Side-chain changes in a minibinder against a bacterial helix-turn-helix transcriptional regulator

The target, a bacterial helix-turn-helix transcriptional regulator, has the sequence: MEMRAASDSVERLAALAHGARLALFRLLVQAGPEGLPAGEIGRQLGRPPNSVSFHLARLRHAGLITSERKGRSIVYAASYETIRGLVDYLTENCCGRSAEGCPPACRPEDSNDNRRS

The starting minibinder has the sequence: GKKLKLKKVLKLLKKISKVIKNALPGESKGWVEMLKEEAARVKASPTKFAYDDGADMLDFIYKNLKDKMSKKDAKKLKKLIKKTKKVVAQ

Predicted structure:
Amino acid sequence: MEMRAASDSVERLAALAHGARLALFRLLVQAGPEGLPAGEIGRQLGRPPNSVSFHLARLRHAGLITSERKGRSIVYAASYETIRGLVDYLTENCCGRSAEGCPPACRPEDSNDNRRS
Amino acid sequence: GKKLKLKKVLKLLKKISKVIKNALPGESKGWVEMLKEEAARVKASPTKFAYDDGADMLDFIYKNLKDKMSKKDAKKLKKLIKKTKKVVAQ
């Protein structure tokens, strides 16, 4: 069922359409599922705490990140399911799936890449 | 045109910063830095996306500050934000 996939994807892309917010999101993707607290995010990006808080709120509203209380801190992590879903939606039926000469970029999960690693 | 819109937006962001500084002299630094950063971004790339994101930021600022300042200052802040969003929408 794809009725809401386009609407969700537009919202997610809009949330990423900011240089600082994209950098923040990439930082969380790279930090792994354990995530980072807001203070550490601010330190690594060299950005004011209130700016970081705004960007975290925007990313969370779009479903691109989650938050969890761990002890006395709130920890933020990328939603890897959301990332995969967005990429899958954007590449769904790429080249009509049967077109010869379709570039490898249309198949990010191409098993042929496993033979070369 | 586009240059006049940008000048109006930047002037309004300065006025918003002043209201926040005056209303929260011990607590305004982080909010003022946030506004300076967004002003620089809008100036560097005055696109619909940049203006819309800046408008959302202004709503975020109001939501966080309205209960930390006098009702008079909160109303002044809200009026400036509304005016800025109107200019952005033109």
């Amino acid at each position: 069922m794809e009725m809401r996939a386009a609407s969700d994807s537009v919202e997610r892309l809009a949330a990423l359409a900011h240089g600082a917010r994209l950098a923040l999101f990439r930082l969380l993707v790279q930090a792994g599922p354990e995530g980072l607290p807001a203070g550490e995010i601010g330190r690594q990006l060299g950005r004011p705490p209130n700016s970081v808080s705004f960007h975290l709120a925007r990313l969370r509203h779009a479903g691109l990140i989650t938050s969890e209380r761990k002890g006395r801190s709130i920890v933020y992590a990328a939603s890897y399911e959301t990332i995969r879903g967005l990429v899958d939606y954007l590449t769904e039926n790429c080249c009509g799936r049967s077109a010869e000469g379709c570039p490898p970029a249309c198949r990010p999960e191409d098993s042929n890449d496993n033979r070369r690693s | 045109g586009k240059k006049l819109k940008l000048k109006k937006v930047l002037k309004l962001l300065k006025k918003i910063s002043k209201v926040i500084k005056n209303a929260l002299p011990g607590e305004s630094k982080g909010w003022v830095e946030m506004l300076k950063e967004e002003a620089a971004r809008v100036k560097a790339s005055p696109t619909k996306f940049a203006y819309d994101d800046g408008a959302d930021m202004l709503d975020f600022i109001y939501k966080n500050l309205k209960d930390k300042m006098s009702k008079k200052d909160a109303k002044k802040l809200k009026k400036l934000i509304k005016k800025t969003k109107k200019v952005v929408a033109q």

Nothing here has been measured, and all structures and effects on binding are computed predictions.

The first mutant, W31T/M34N/R41Y, alters the binder's second helix, where Trp31 rests on the target's Asn50, Met34 lies against its Asn50, Ser51 and Phe54, and Arg41 hydrogen-bonds to its His18. It ranks about level with the starting design, which remains the current lead. In a shifted pose, Thr31 only grazes Asn50, Asn34 hydrogen-bonds to Arg47 and Ser51, and Tyr41 meets Ala17, His18 and the Ala14 backbone. These new contacts may offset the reduced packing and a lost hydrogen bond from the binder's Glu37 to Ser51.

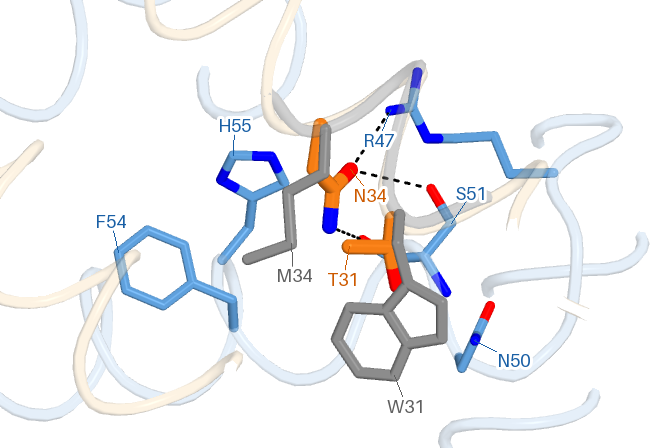
M34N and W31T near target Arg47, Asn50, Ser51 and Phe54, with the old binder laid onto the new pose, old side chains gray, new ones orange and target residues blue. Dashes in these pictures mark polar contacts in a single prediction; the text follows the consensus of the predictions, so the two can differ.

In K21E/E33R/R41E, the binder's Lys21 has no stable partner, Glu33 lies against target Pro48, and Arg41 is the His18 contact. Predicted affinity increases, and this mutant becomes the current lead. Arg33 keeps Pro48 and adds a hydrogen bond to the target's Gly46 backbone, while Glu41 sits against His18 and hydrogen-bonds to the Gly19 backbone. Glu21 stays free, and the binder's Phe60 loses target Ser53. The backbone bonds plausibly help, since arginine is a good donor for a carbonyl and glutamate a good acceptor for an amide NH.

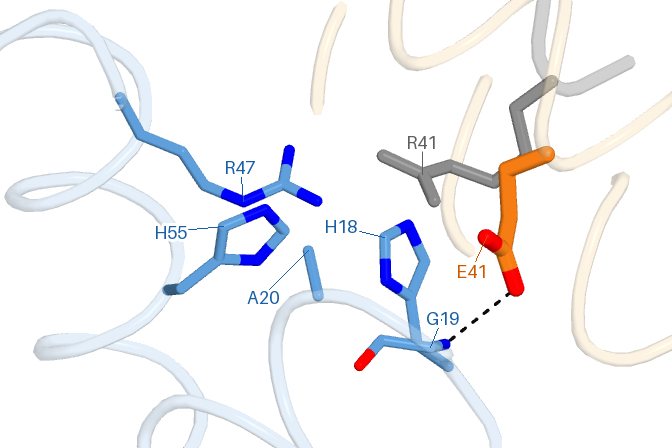
R41E beside target His18, Gly19 and Ala20.

K2L/K29E/F49L replaces two binder lysines without lasting target contacts, along with Phe49, which covers target Ala14 and Ala17 from the third helix. The result is a predicted gain, and all three changes are kept. Leu49 touches only Ala14, and neither Leu2 nor Glu29 finds a partner, so the contacts do not explain the improvement.

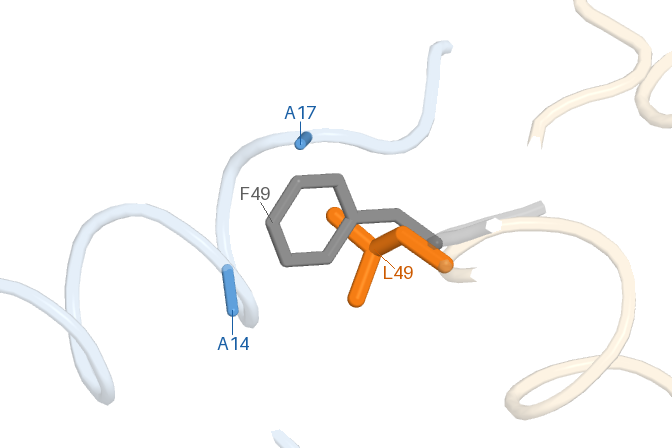
F49L beside target Ala14 and Ala17.

M34F/D53Q/G54L changes the binder's Met34, on target Asn50, Ser51 and Phe54; Asp53, salt-bridged to target Arg21 and Arg58; and Gly54, which has no regular partner. This mutant ranks higher and takes over as the current lead. Phe34 keeps the methionine's partners, and Gln53 touches His18 while hydrogen-bonding to Arg21 and the Ala14 backbone. Leu54 makes no lasting contact, but the binder's Glu38 gains a hydrogen bond to target His55. A rigid ring, an amide that both donates and accepts hydrogen bonds, and a better helix former than glycine could each contribute.

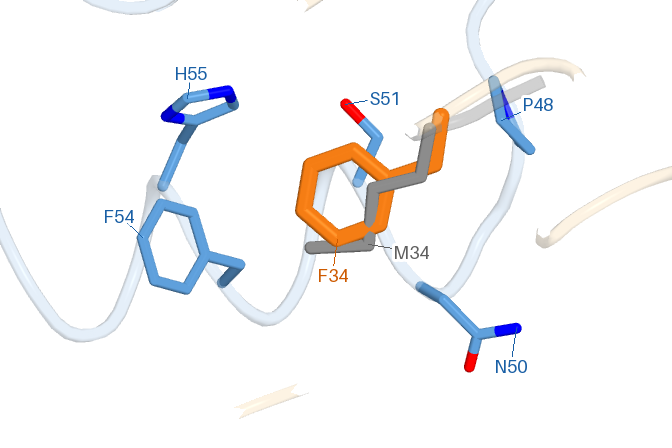
M34F beside target Asn50, Ser51 and Phe54.

R33M/L49I/M57R alters the binder's contacts with the target's Gly46 and Pro48 (Arg33), Ala14 (Leu49) and Phe54 (Met57). Predicted affinity decreases sharply, and the current lead stands. The model cannot place this binder reliably, so any explanation is tentative. Methionine cannot make the side-chain bond to Gly46, and Arg57 would bring positive charge to an arginine-rich surface.

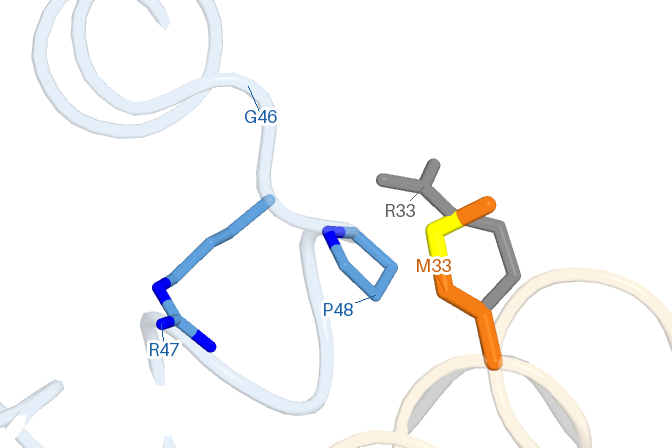
R33M beside target Gly46, Arg47 and Pro48, with the mutant laid onto the current lead's pose.

R33N/F34M/Q53Y again changes the binder's Arg33, together with Phe34, on target Asn50, Ser51 and Phe54, and Gln53, on target Ala14, His18 and Arg21. A large predicted loss follows, with no dependable complex. Earlier leads accommodated Met34, so suspicion falls more on Asn33, perhaps too short to reach Gly46, and on the bulky Tyr53.

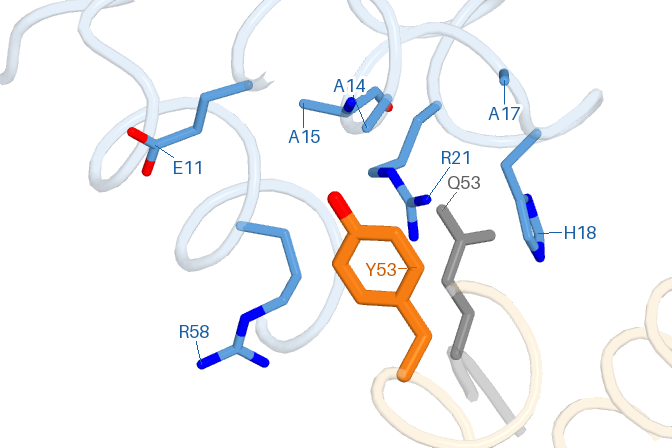
Q53Y among target Ala14, His18, Arg21 and Arg58.

In the current lead, Glu38 hydrogen-bonds to target His18 and His55, Gln53 engages Ala14, His18 and Arg21, and Phe60 rests on target Phe54. Changing them in E38N/Q53L/F60W gives a mutant that ranks far lower, and its placement is uncertain. Leucine has no side-chain hydrogen bonds to offer, and asparagine is shorter than glutamate and uncharged, so the polar network around His18 may come apart.

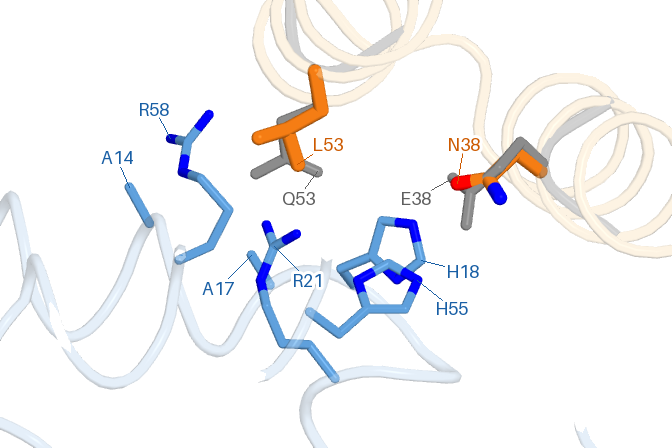
Q53L and E38N near target His18, Arg21 and His55, with the mutant laid onto the current lead's pose.

E37Y/E38K/L49E replaces the binder's Glu37, which salt-bridges to target Arg47, touches Pro48 and hydrogen-bonds to Ser51, as well as Glu38, on the two histidines, and Leu49, on Ala14. The predicted loss is large, and no trustworthy binding mode emerges. Likely costs are the removal of acids from a basic region and the placing of a charge against the nonpolar Ala14.

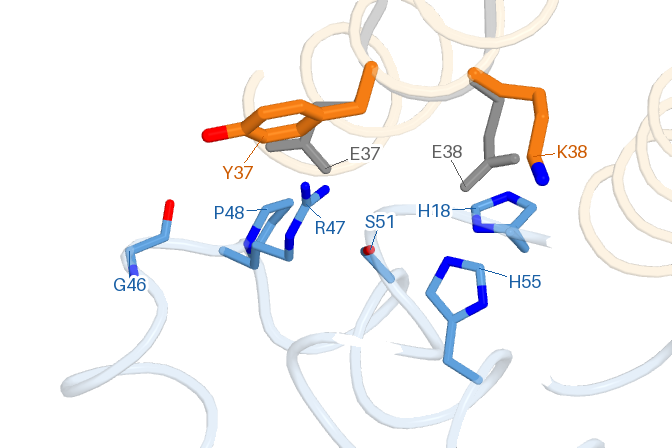
E37Y and E38K near target His18, Arg47, Ser51 and His55, with the mutant laid onto the current lead's pose.

E37I/Q53A/F60Y changes the binder's partners for target Arg47 and Ser51 (Glu37), Ala14, His18 and Arg21 (Gln53), and Phe54 (Phe60). Predicted affinity decreases steeply. Ile37 retains only Pro48, Ala53 skims the surface, and Tyr60 stays on Phe54. The binder's Glu41 leaves Gly19 to bond with His18 and Arg47, and Arg33 releases Gly46. This rearrangement apparently cannot replace the polar anchors at 37 and 53.

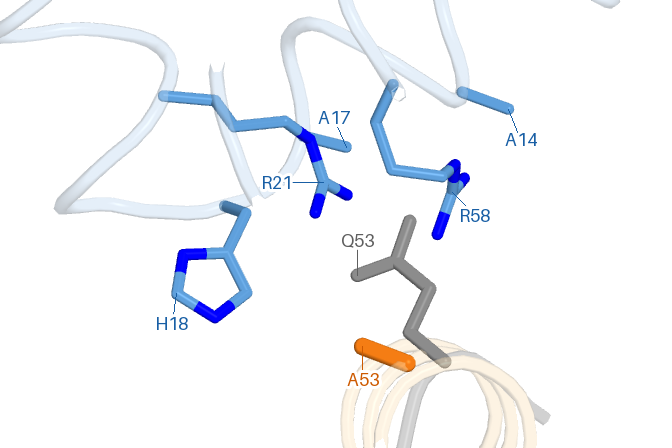
Q53A near target Ala14, His18, Arg21 and Arg58.

With R33F/E38T/F60Y, the binder positions at stake are those touching target Gly46 and Pro48, His18 and His55, and Phe54, respectively. The mutant ranks well below the current lead. Phe33 lies along Arg47 and Pro48 without the backbone bond, Thr38 loses both histidines, and Tyr60 keeps Phe54. The binder's Glu37 picks up His55 but lies less closely against Arg47, and Phe34 slips off Asn50. The missing hydrogen bonds are a plausible cause, though Tyr60 may share the blame.

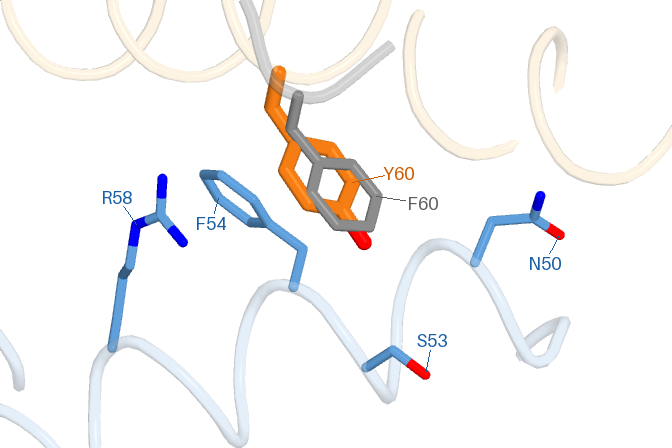
F60Y near target Ser53, Phe54 and Arg58.

F34Y/E38V/F60L alters two binder rings that meet target Phe54, plus the glutamate bonded to His18 and His55. It brings a heavy predicted loss and an unresolved pose. Valine cannot bond to the histidines, which would fit the losses seen with Asn, Lys and Thr at 38, although each came with other changes.

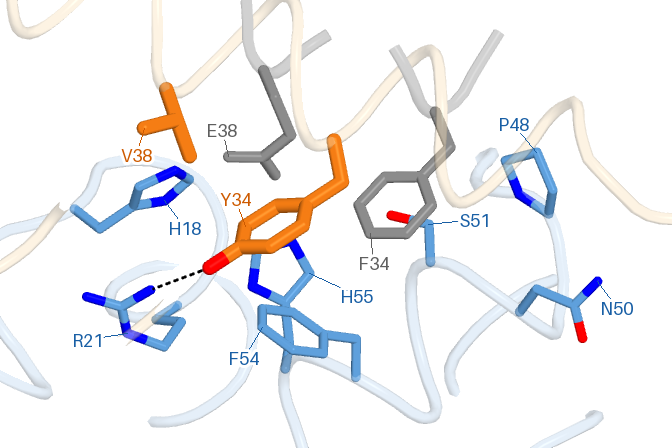
F34Y and E38V near target His18, Ser51, Phe54 and His55.

F34Y/M57Y/F60M changes the binder's Phe34, Met57 and Phe60, all of which lie against target Phe54. Predicted affinity decreases greatly, and the docking is unreliable. Because the polar anchors are unchanged, the nonpolar cluster seems to matter in its own right, perhaps leaving little room for hydroxyl groups.

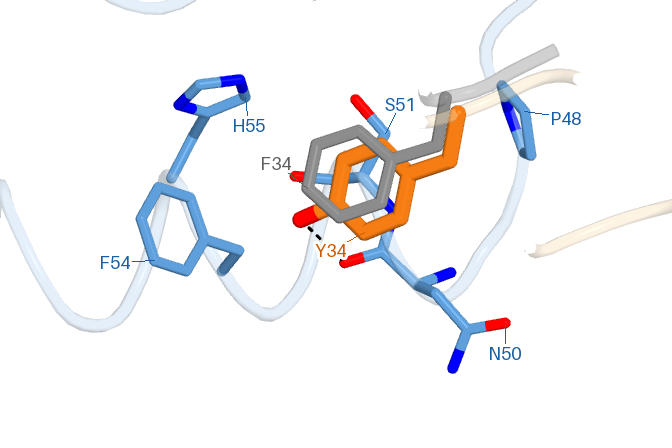
F34Y beside target Asn50, Ser51 and Phe54.

F34V/Q53F/F60Y combines changes to the binder's rings around target Phe54 with one to Gln53, the partner of Ala14, His18 and Arg21. This mutant ranks much lower, without a credible placement. Other Tyr60 mutants still dock, which points toward the small Val34 or toward Phe53, whose ring cannot reproduce glutamine's hydrogen bonds.

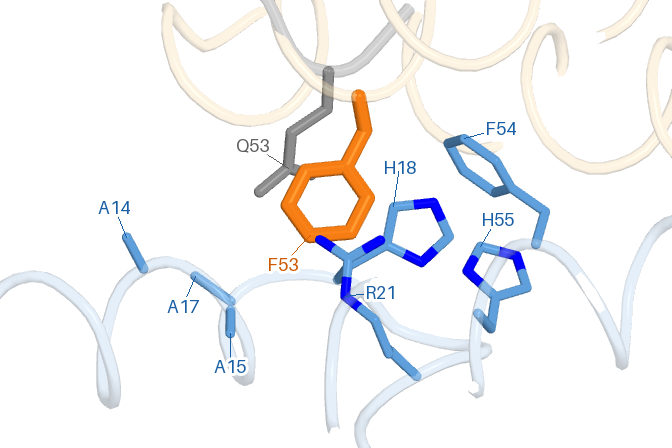
Q53F near target Ala14, His18 and Arg21, with the mutant laid onto the current lead's pose.

In G30V/F34L/D56Y, the binder's Gly30 only brushes target Pro48, Phe34 covers Asn50, Ser51 and Phe54, and Asp56 touches Phe54 while salt-bridging to Arg58. The outcome is a large predicted loss, and the model settles on no clear complex. Tyrosine cannot form that salt bridge, and valine may crowd the loop at Pro48.

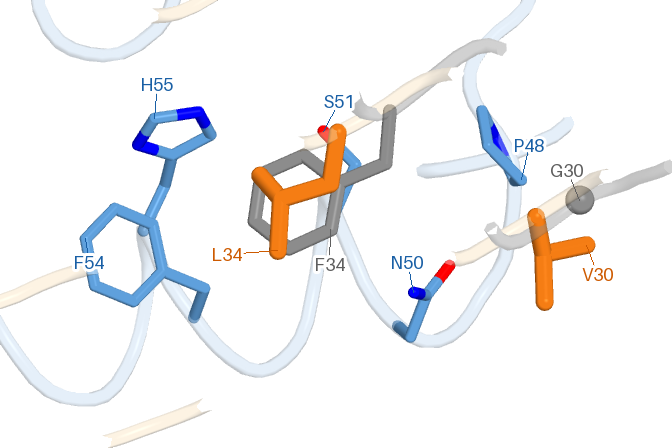
F34L and G30V near target Pro48, Asn50, Ser51 and Phe54.

R33P/E41D/D56R replaces the binder residues bonded to the target's Gly46 backbone, Gly19 backbone and Arg58, respectively. Predicted affinity decreases markedly. Pro33 and Asp41 make only glancing contact with Pro48 and His18, and Arg56 presses against the like-charged Arg58. The binder's Leu49 and Gln53 both leave Ala14, while Gly30 gains a backbone bond to Asn50 and Gln53 meets Phe54. Charge repulsion and lost reach probably combine, and proline may also distort the helix.

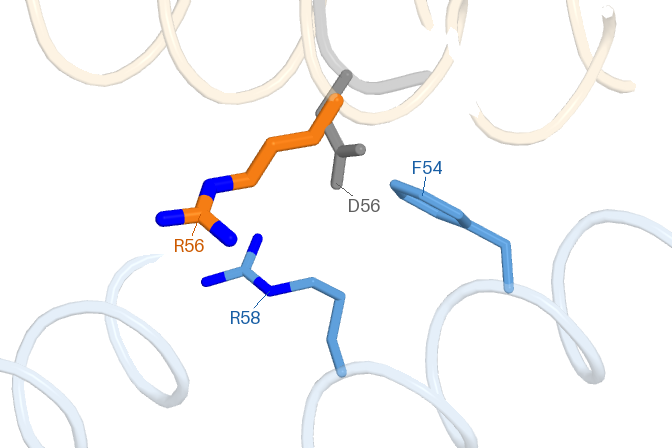
D56R beside target Phe54 and Arg58.

E41S/D56V/M57F changes the binder's Glu41, on target His18 and Gly19; Asp56, on Phe54 and Arg58; and Met57, on Phe54. It ranks far beneath the current lead. Val56 and Phe57 both touch Phe54, but the salt bridge is gone, Ser41 scarcely reaches His18, and the binder's Gln53 loses that histidine. Nonpolar contact alone seems unable to compensate.

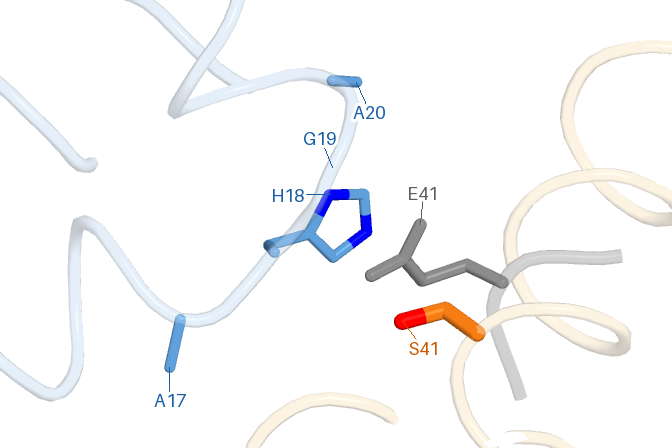
E41S near target Ala17, His18 and Gly19.

The best design overall is the fourth mutant, which carries K2L/K21E/K29E/E33R/M34F/R41E/F49L/D53Q/G54L. It ranks far higher than the starting design and has a confidently predicted interface.

Its sequence is: GLKLKLKKVLKLLKKISKVIENALPGESEGWVRFLKEEAAEVKASPTKLAYDQLADMLDFIYKNLKDKMSKKDAKKLKKLIKKTKKVVAQ

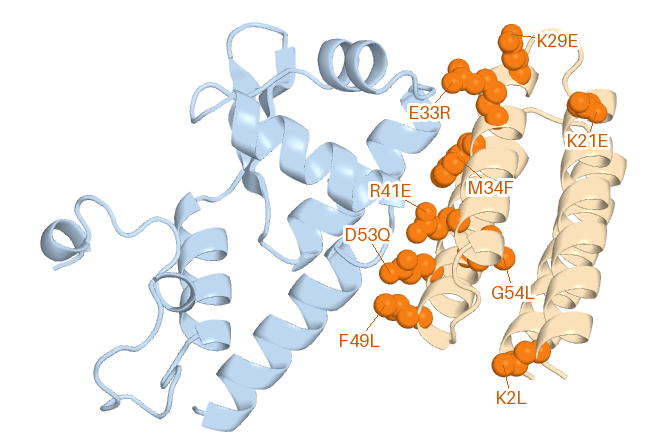
The whole final complex, with the target pale blue, the binder pale orange and side chains that differ from the start as orange spheres.

Since every mutant combines changes, preferences at single positions remain inferences. The predictions favor a nonpolar cluster of binder Phe34, Met57 and Phe60 around target Phe54, with Trp31 on Asn50 and Leu49 on Ala14. Around this they favor acids: Glu37 for Arg47 and Ser51, Glu38 for His18 and His55, Glu41 for His18 and the Gly19 backbone, and Asp56 for Arg58. They also favor a long hydrogen-bond donor, Arg33, for the Gly46 backbone, and an amide, Gln53, between Ala14 and Arg21. The predictions argue against shortening these polar side chains or exchanging them for nonpolar ones, adding positive charge near Arg58, and remodelling several residues around Phe54 at once.